The target is heat shock protein 70 from durum wheat (Triticum turgidum subsp. durum).

Target sequence: MVQEAEEFAEDRKVRDKVDARNKLEACIYSAQPTANGELGDKMDDGDREKVREAAREAIDWLEANPEADKDDYVEKLKQLEDVCSPAFATAYGNSGGGHDDDAEEDNDQDEL

Starting nanobody, numbered sequentially rather than by an antibody scheme: EVQLVESGGGLVQAGGSLRLSCVASGITLSEFNVAWYRQPPGNERDWVATIIFSTPVYADSVKGRFTVSRDNAKNTLYLQMNSLEPEDTATYYCWDAPNDIWGQGTLVTVSS

Here is the predicted structure of the unmutated complex.
Amino acid sequence: MVQEAEEFAEDRKVRDKVDARNKLEACIYSAQPTANGELGDKMDDGDREKVREAAREAIDWLEANPEADKDDYVEKLKQLEDVCSPAFATAYGNSGGGHDDDAEEDNDQDEL
Amino acid sequence: EVQLVESGGGLVQAGGSLRLSCVASGITLSEFNVAWYRQPPGNERDWVATIIFSTPVYADSVKGRFTVSRDNAKNTLYLQMNSLEPEDTATYYCWDAPNDIWGQGTLVTVSS
Repeated sequence: MVQEAEEFAEDRKVRDKVDARNKLEACIYSAQPTANGELGDKMDDGDREKVREAAREAIDWLEANPEADKDDYVEKLKQLEDVCSPAFATAYGNSGGGHDDDAEEDNDQDEL
Repeated sequence: EVQLVESGGGLVQAGGSLRLSCVASGITLSEFNVAWYRQPPGNERDWVATIIFSTPVYADSVKGRFTVSRDNAKNTLYLQMNSLEPEDTATYYCWDAPNDIWGQGTLVTVSS
């Protein structure tokens, strides 16, 4: 009874760690193509570079920390999210609101 | 074959609701940066809603009326659209940003 409960708890720990690592890897390997593609073209240059750097730092961290625990992967994912989410959210807003060469005659009403 | 297939579009009266689905096949839908766009008749494609990591983000024009969600087990992205207005009439597309894959679109028509 107790020994079986301990085995299930240990198995759950291993699955949770692998799941957290897989989640982090999926997010890292999605962030760079997203920043380098069409959405990245709508990003402020500073934001785009922050996303690229955060993804690179996370890759380097993974290589340097092969013995990381679940909580370490979750924390690293949070750090990546904190950098990437506002940058991508702004980029999506810009894709709906850009107007640098829209109907110039309309926009000249206030130039006086 | 890798594709995204939208469904759930149709004709609805103003004030009504629709739920759109986007099912991925041949690829796993990305864990983040999966978006809904719409193209009103005769207009450019506009961003509607995105899931960034685990956070939904919305265009101002749909905030409070639309809800984006994902079911990873079904490899499906959803858009719940409530309080529909004639201005919501458009072809709705899903986009997997990291892989740069668009669906074929589903038409939503909101009659006054």

All structures and binding effects described here come from computed models, not from measurements.

## Variant 1: CDR1 and CDR2

The binder's Asn33 changes to Leu, and its Ser54 to Arg. Asn33 hydrogen-bonds to and rests against target Tyr92, while Ser54 only grazes target Glu81.

Predicted affinity rises. Leu33 meets the target's hydrophobic Leu39 and Phe88, Arg54 forms a salt bridge with Glu81, and binder Thr50 now hydrogen-bonds to Tyr92. Either edit could be responsible. Both carry forward in the new parent, the best design so far.

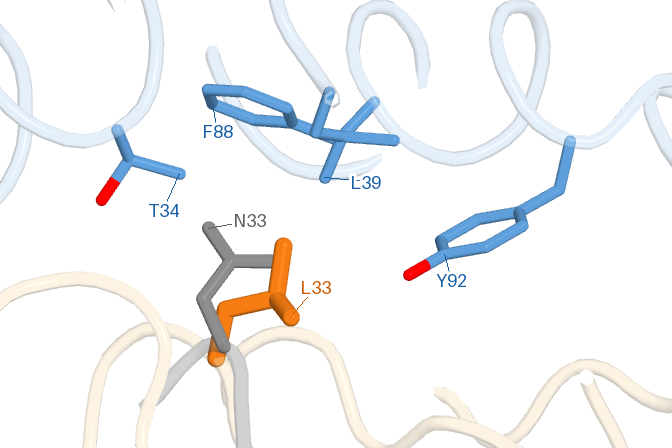
Asn33 to Leu near target Leu39, Phe88 and Tyr92, with the old side chain gray, the new one orange and target residues blue. Here and below, any dashes link polar atoms that lie close in one sampled model; a bond that most other predictions lack is treated as absent in the text.

## Variant 2: CDR2 and CDR3

Binder Phe53, which lies against target Cys27, Leu77, Leu80 and Glu81, becomes Pro. Binder Pro98, resting on target Ser30, becomes Ser.

The predicted loss is large, and no reliable complex emerges. Removing the aromatic ring and altering backbone flexibility in both loops are plausible causes that this variant cannot separate.

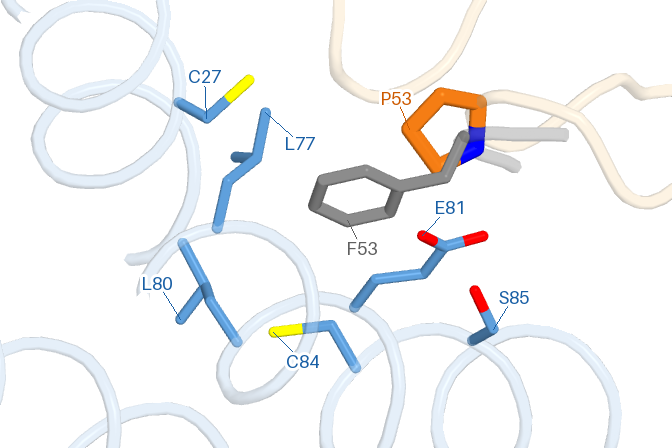
Phe53 to Pro, overlaid on the parent's pose near target Cys27, Leu77 and Leu80.

## Variant 3: CDR2

The edit is Thr55 to Asn, at a binder position that just brushes target Ser85.

Predicted affinity is essentially unchanged, so the parent stays. Asn55 hydrogen-bonds to Ser85, but such a bond may merely replace one with water.

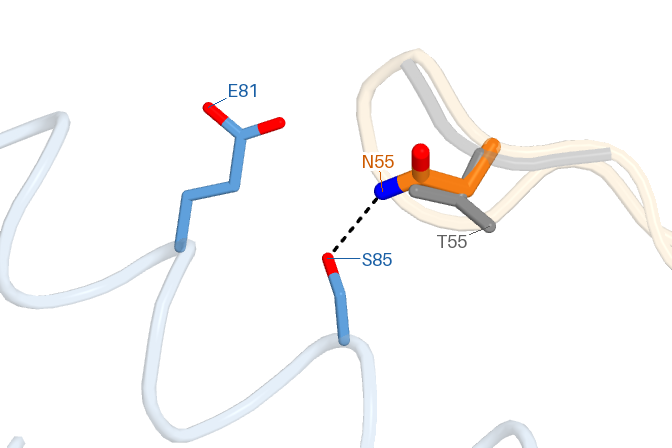
Thr55 to Asn beside target Glu81 and Ser85.

## Variant 4: CDR2

Binder Ile52, seated against target Ser85, Phe88 and Ala89, changes to Leu.

Predicted binding is much weaker. Leu52 keeps Ser85 and Phe88 but misses Ala89, and binder Leu33 leaves target Leu39. The two isomers differ in where they branch, so shape probably matters here beyond hydrophobicity.

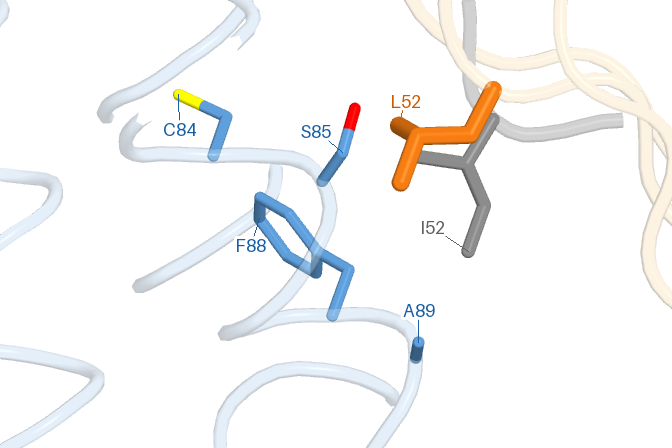
Ile52 to Leu near target Ser85, Phe88 and Ala89.

## Variant 5: CDR1 and CDR2

The binder edits are Leu33 to Phe and Arg54 to Tyr. In the parent, Leu33 touches target Leu39 and Phe88, and Arg54 pairs with target Glu81.

Predicted affinity falls. In a shifted pose, Phe33 reaches target Ser30, Ala31, Thr34 and Phe88 and makes a backbone hydrogen bond with Tyr92, while Tyr54 rests on target Leu77. The Glu81 salt bridge disappears, as does that between binder Glu31 and target Lys23. The new packing apparently fails to compensate.

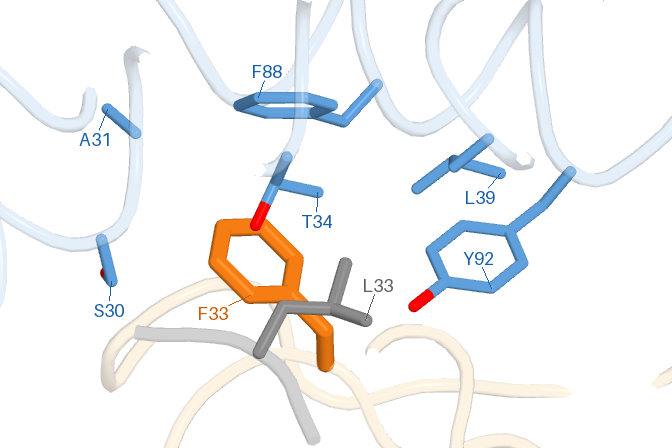
Leu33 to Phe among target Ser30, Ala31, Thr34, Leu39 and Phe88.

## Variant 6: CDR2

Binder Val57, in contact with target Tyr92, becomes Ile.

The result is a predicted gain, and this variant becomes the parent. Ile57 touches the same tyrosine. Its extra carbon may fill the space better while preserving valine's branching next to the backbone.

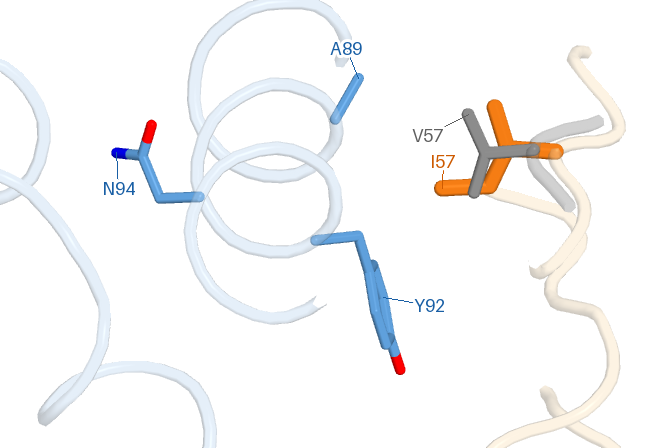
Val57 to Ile beside target Ala89 and Tyr92.

## Variant 7: CDR3

The edit is Pro98 to His, where the binder leans on target Ser30.

Predicted affinity decreases sharply. His98 hydrogen-bonds to Ser30 and the backbone of target Ala26, yet binder Glu31, Phe32 and Leu33 lose target Lys23, Cys84 and Leu39, respectively. The new bonds seem to come at the expense of CDR1's fit.

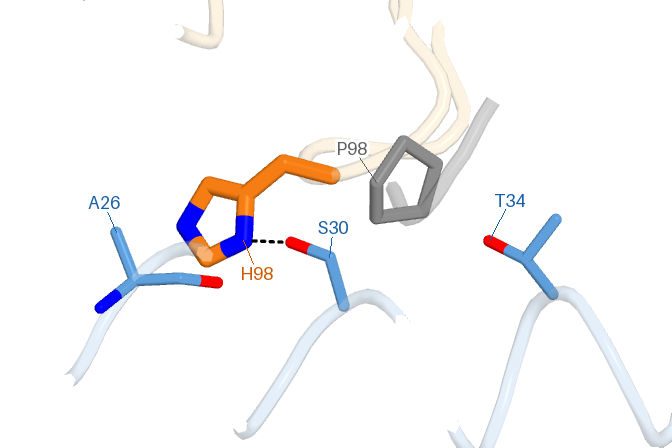
Pro98 to His near target Ala26 and Ser30.

## Variant 8: CDR3

Binder Pro98 changes to Gly, removing the ring that meets target Ser30.

A large predicted loss follows. Gly98 makes a backbone hydrogen bond to Ser30, but the pose moves and contacts with target Cys84, Leu39 and Ala89 vanish. Since a tiny residue fares poorly too, bulk alone is an unlikely explanation; proline's rigidity may help seat the binder.

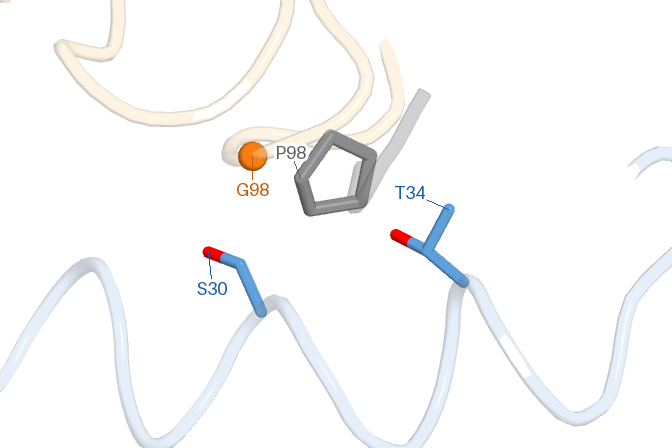
Pro98 to Gly near target Ser30 and Thr34.

## Variant 9: CDR1

Binder Glu31 becomes Leu. The glutamate both lies against target Lys23 and forms a salt bridge with it.

Predicted affinity increases, making this the new parent. Leu31 still touches Lys23, without the charge pair. Lysine has a long hydrocarbon stem, and covering it may be worth more than a salt bridge that competes with water.

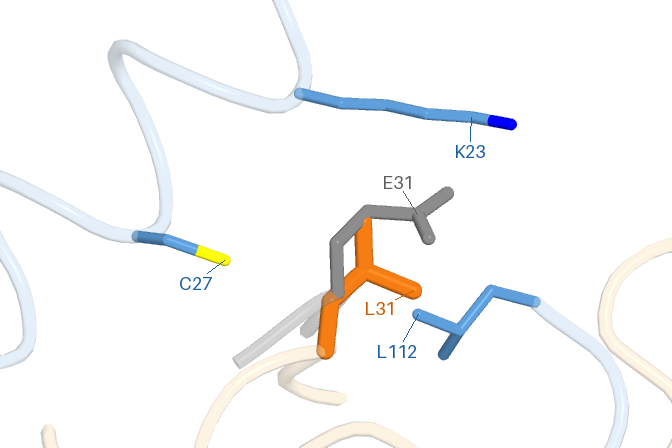
Glu31 to Leu near target Lys23, Cys27 and Leu112.

## Variant 10: CDR2

The binder edits are Pro56 to Gly and Ile57 to Leu. Pro56 has no consistent target contact, while Ile57 touches target Ala89 and Tyr92.

Predicted binding is weaker. Leu57 keeps those partners and adds target His99, and Gly56 skims the target's acidic tail. However, the pose shifts, and binder Tyr37 loses its hydrogen bond to Tyr92. A looser loop or the altered branching could be responsible.

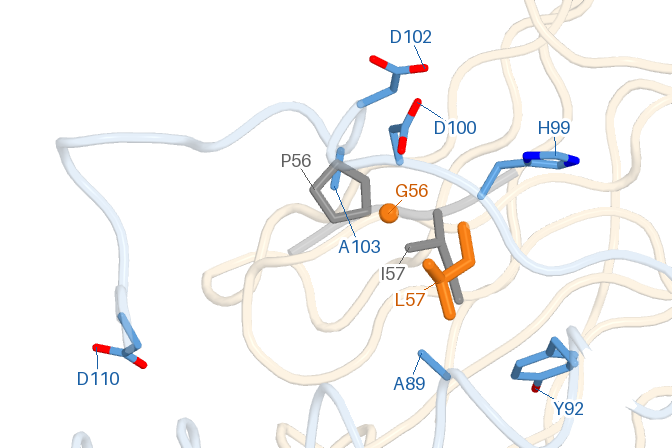
Pro56 to Gly and Ile57 to Leu near target Ala89, Tyr92 and His99.

## Variant 11: CDR2

Binder Arg54 returns to Ser. The arginine pairs with target Glu81 and touches Leu112, though it also sits near the like-charged Lys78.

Predicted affinity falls steeply. Ser54 finds no lasting partner, and the binder shifts, losing target Thr34, Cys84 and Leu39. This edit isolates Arg54 and suggests that, in this parent, its reach and charge anchor the pose despite Lys78.

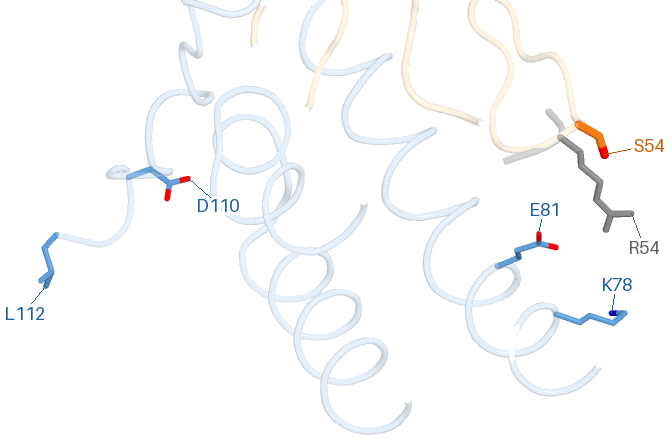
Arg54 to Ser near target Lys78, Glu81 and Leu112.

## Variant 12: CDR3

Pro98 to His is tried again, now in the parent carrying Leu31, where the binder's proline still touches target Ser30.

Once more the predicted loss is large. His98 touches target Ala26 and hydrogen-bonds to Ser30, but the pose changes and binder Leu33 leaves target Leu39 and Phe88. The earlier penalty therefore seems not to hinge on the Lys23 salt bridge.

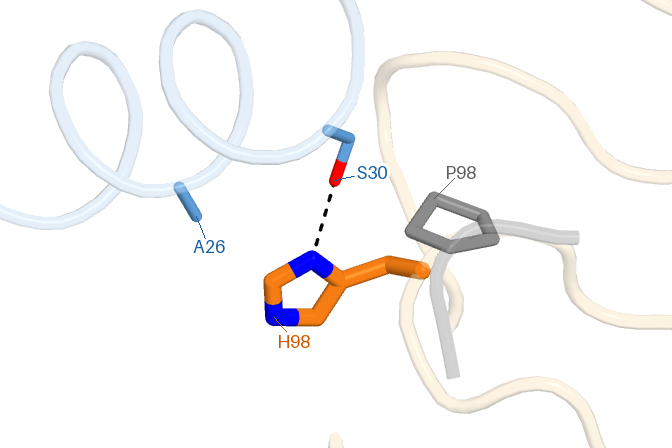
Pro98 to His near target Ala26 and Ser30, with the parent overlaid on the new pose.

## Variant 13: CDR3

Binder Pro98, against target Ser30, changes to Leu.

Predicted binding is far weaker, with no dependable pose from which to read contacts. Hydrophobicity alone apparently cannot stand in for proline's compact ring.

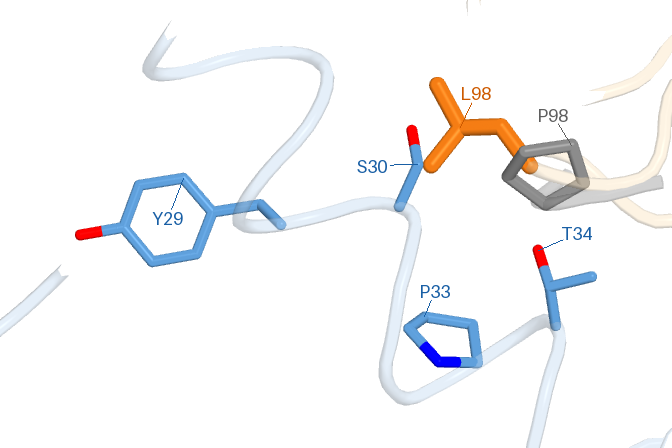
Pro98 to Leu, overlaid on the parent's pose near target Ser30 and Pro33.

## Variant 14: CDR3

Binder Ala97, which hardly reaches target Thr34, becomes Met.

Predicted affinity drops greatly. Met97 meets target Ser30 and the binder settles differently, forming new contacts elsewhere while its Phe32 and Leu33 both lose target Phe88. The longer side chain may push CDR1 out of place.

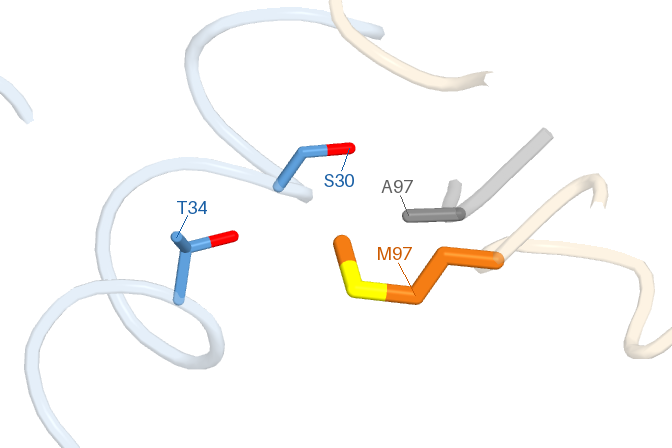
Ala97 to Met near target Ser30 and Thr34, with the parent overlaid on the new pose.

## Variant 15: CDR3

The edit is Ala97 to Leu, at the same glancing contact between the binder and target Thr34.

This brings a large predicted loss. Leu97 still only grazes Thr34, while the pose shifts and binder Leu33 loses target Leu39 and Phe88. A lightly touching residue, it appears, does not always have room to grow.

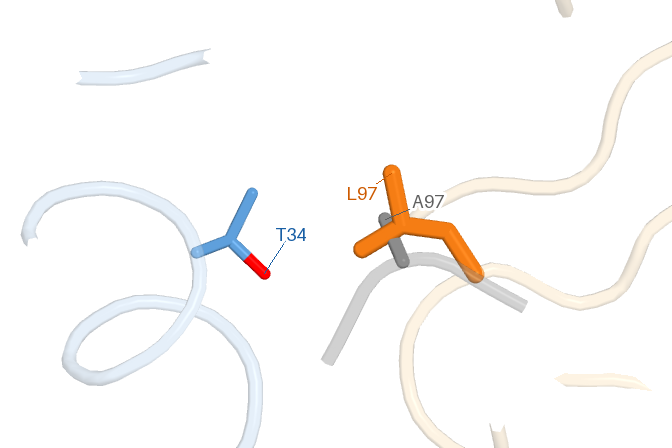
Ala97 to Leu beside target Thr34.

## Variant 16: CDR2

Binder Ile52 changes to Arg at its site against target Ser85, Phe88 and Ala89.

Predicted affinity decreases greatly, and the model finds no convincing placement. A long, charged side chain probably suits neither the shape nor the largely nonpolar character of this site.

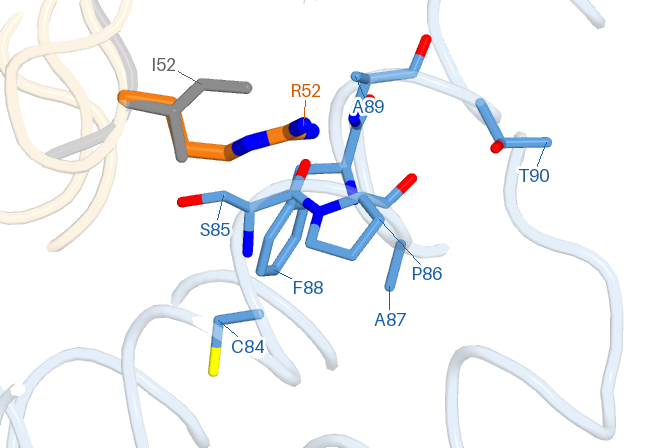
Ile52 to Arg, overlaid on the parent's pose near target Ser85, Phe88 and Ala89.

## Variant 17: CDR2

Binder Phe53 becomes Ala. Its ring contacts target Cys27, Leu77, Leu80, Glu81 and Cys84.

Predicted binding is much weaker, and the complex is too uncertain to interpret. A methyl group presumably leaves this mostly hydrophobic pocket unfilled, which points to Phe53 as an anchor.

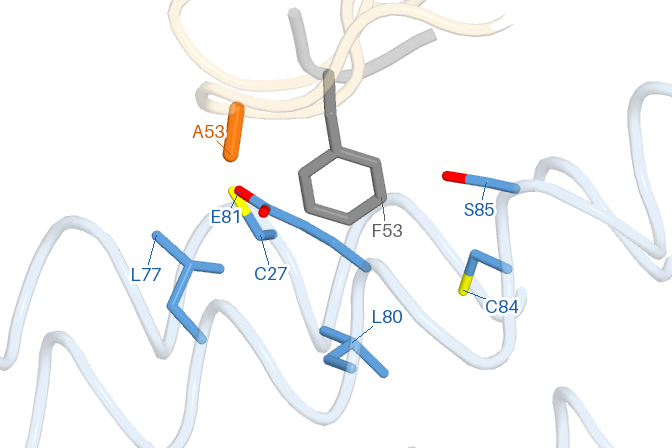
Phe53 to Ala near target Cys27, Leu77, Leu80 and Cys84.

## Variant 18: CDR2 and CDR3

The binder edits are Phe53 to Ile, in that same pocket, and Pro98 to Val, against target Ser30.

Predicted affinity falls, though less than with other edits at these positions. Ile53 keeps target Cys27, Leu77 and Glu81 but not Leu80 or Cys84, and Val98 keeps Ser30. In the shifted pose, binder Arg54 and Thr55 gain hydrogen bonds to Glu81, while Ile52 loses target Phe88 and Ala89. These branched residues may partly mimic the originals, but their effects cannot be separated.

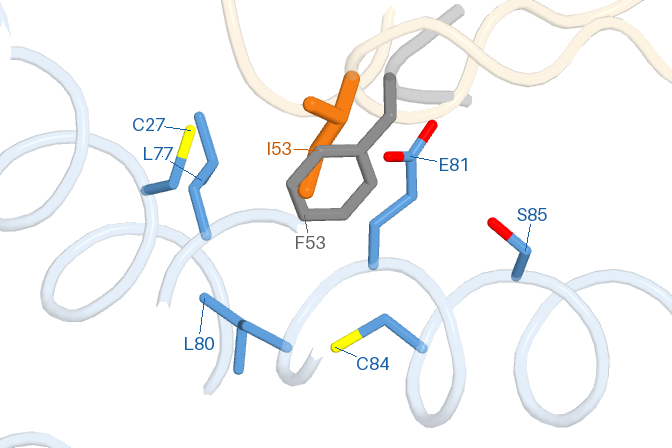
Phe53 to Ile near target Cys27, Leu77, Leu80 and Glu81.

## What the predictions favor

The best design is variant 9, a large predicted gain over the start, with a confidently modelled interface. It carries Glu31 to Leu, Asn33 to Leu, Ser54 to Arg and Val57 to Ile.

Final sequence: EVQLVESGGGLVQAGGSLRLSCVASGITLSLFLVAWYRQPPGNERDWVATIIFRTPIYADSVKGRFTVSRDNAKNTLYLQMNSLEPEDTATYYCWDAPNDIWGQGTLVTVSS

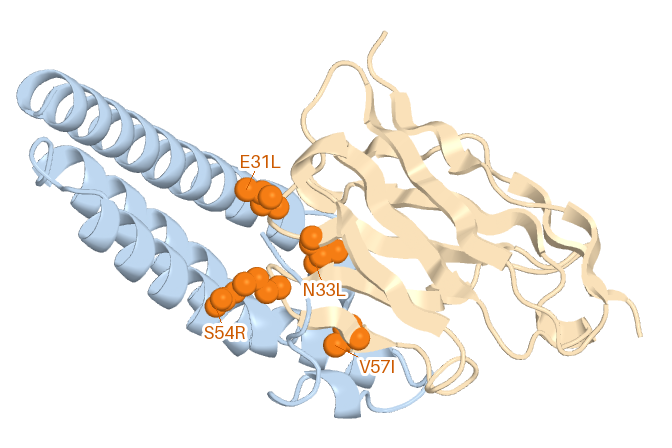
The final complex, with the target pale blue, the binder pale orange and side chains that differ from the start as orange spheres.

The predictions favor close-fitting hydrophobic side chains against the target's helices. Binder Phe53 fills the pocket around target Cys27, Leu77 and Leu80, while binder Phe32, Leu33 and Ile52 gather around target Phe88. Target Tyr92 is met by binder Ile57 and Trp47, with hydrogen bonds from Tyr37 and Thr50, although most of these were never edited.

Charge needs judging site by site: the models prefer arginine at binder position 54, opposite target Glu81, but leucine at 31, opposite target Lys23. In CDR3 they favor a small Ala97 and a rigid Pro98. They argue against shrinking Phe53, changing the shape or charge of Ile52, and adding bulk or hydrogen bonds that cost the binder its hold on target Leu39, Cys84 and Phe88.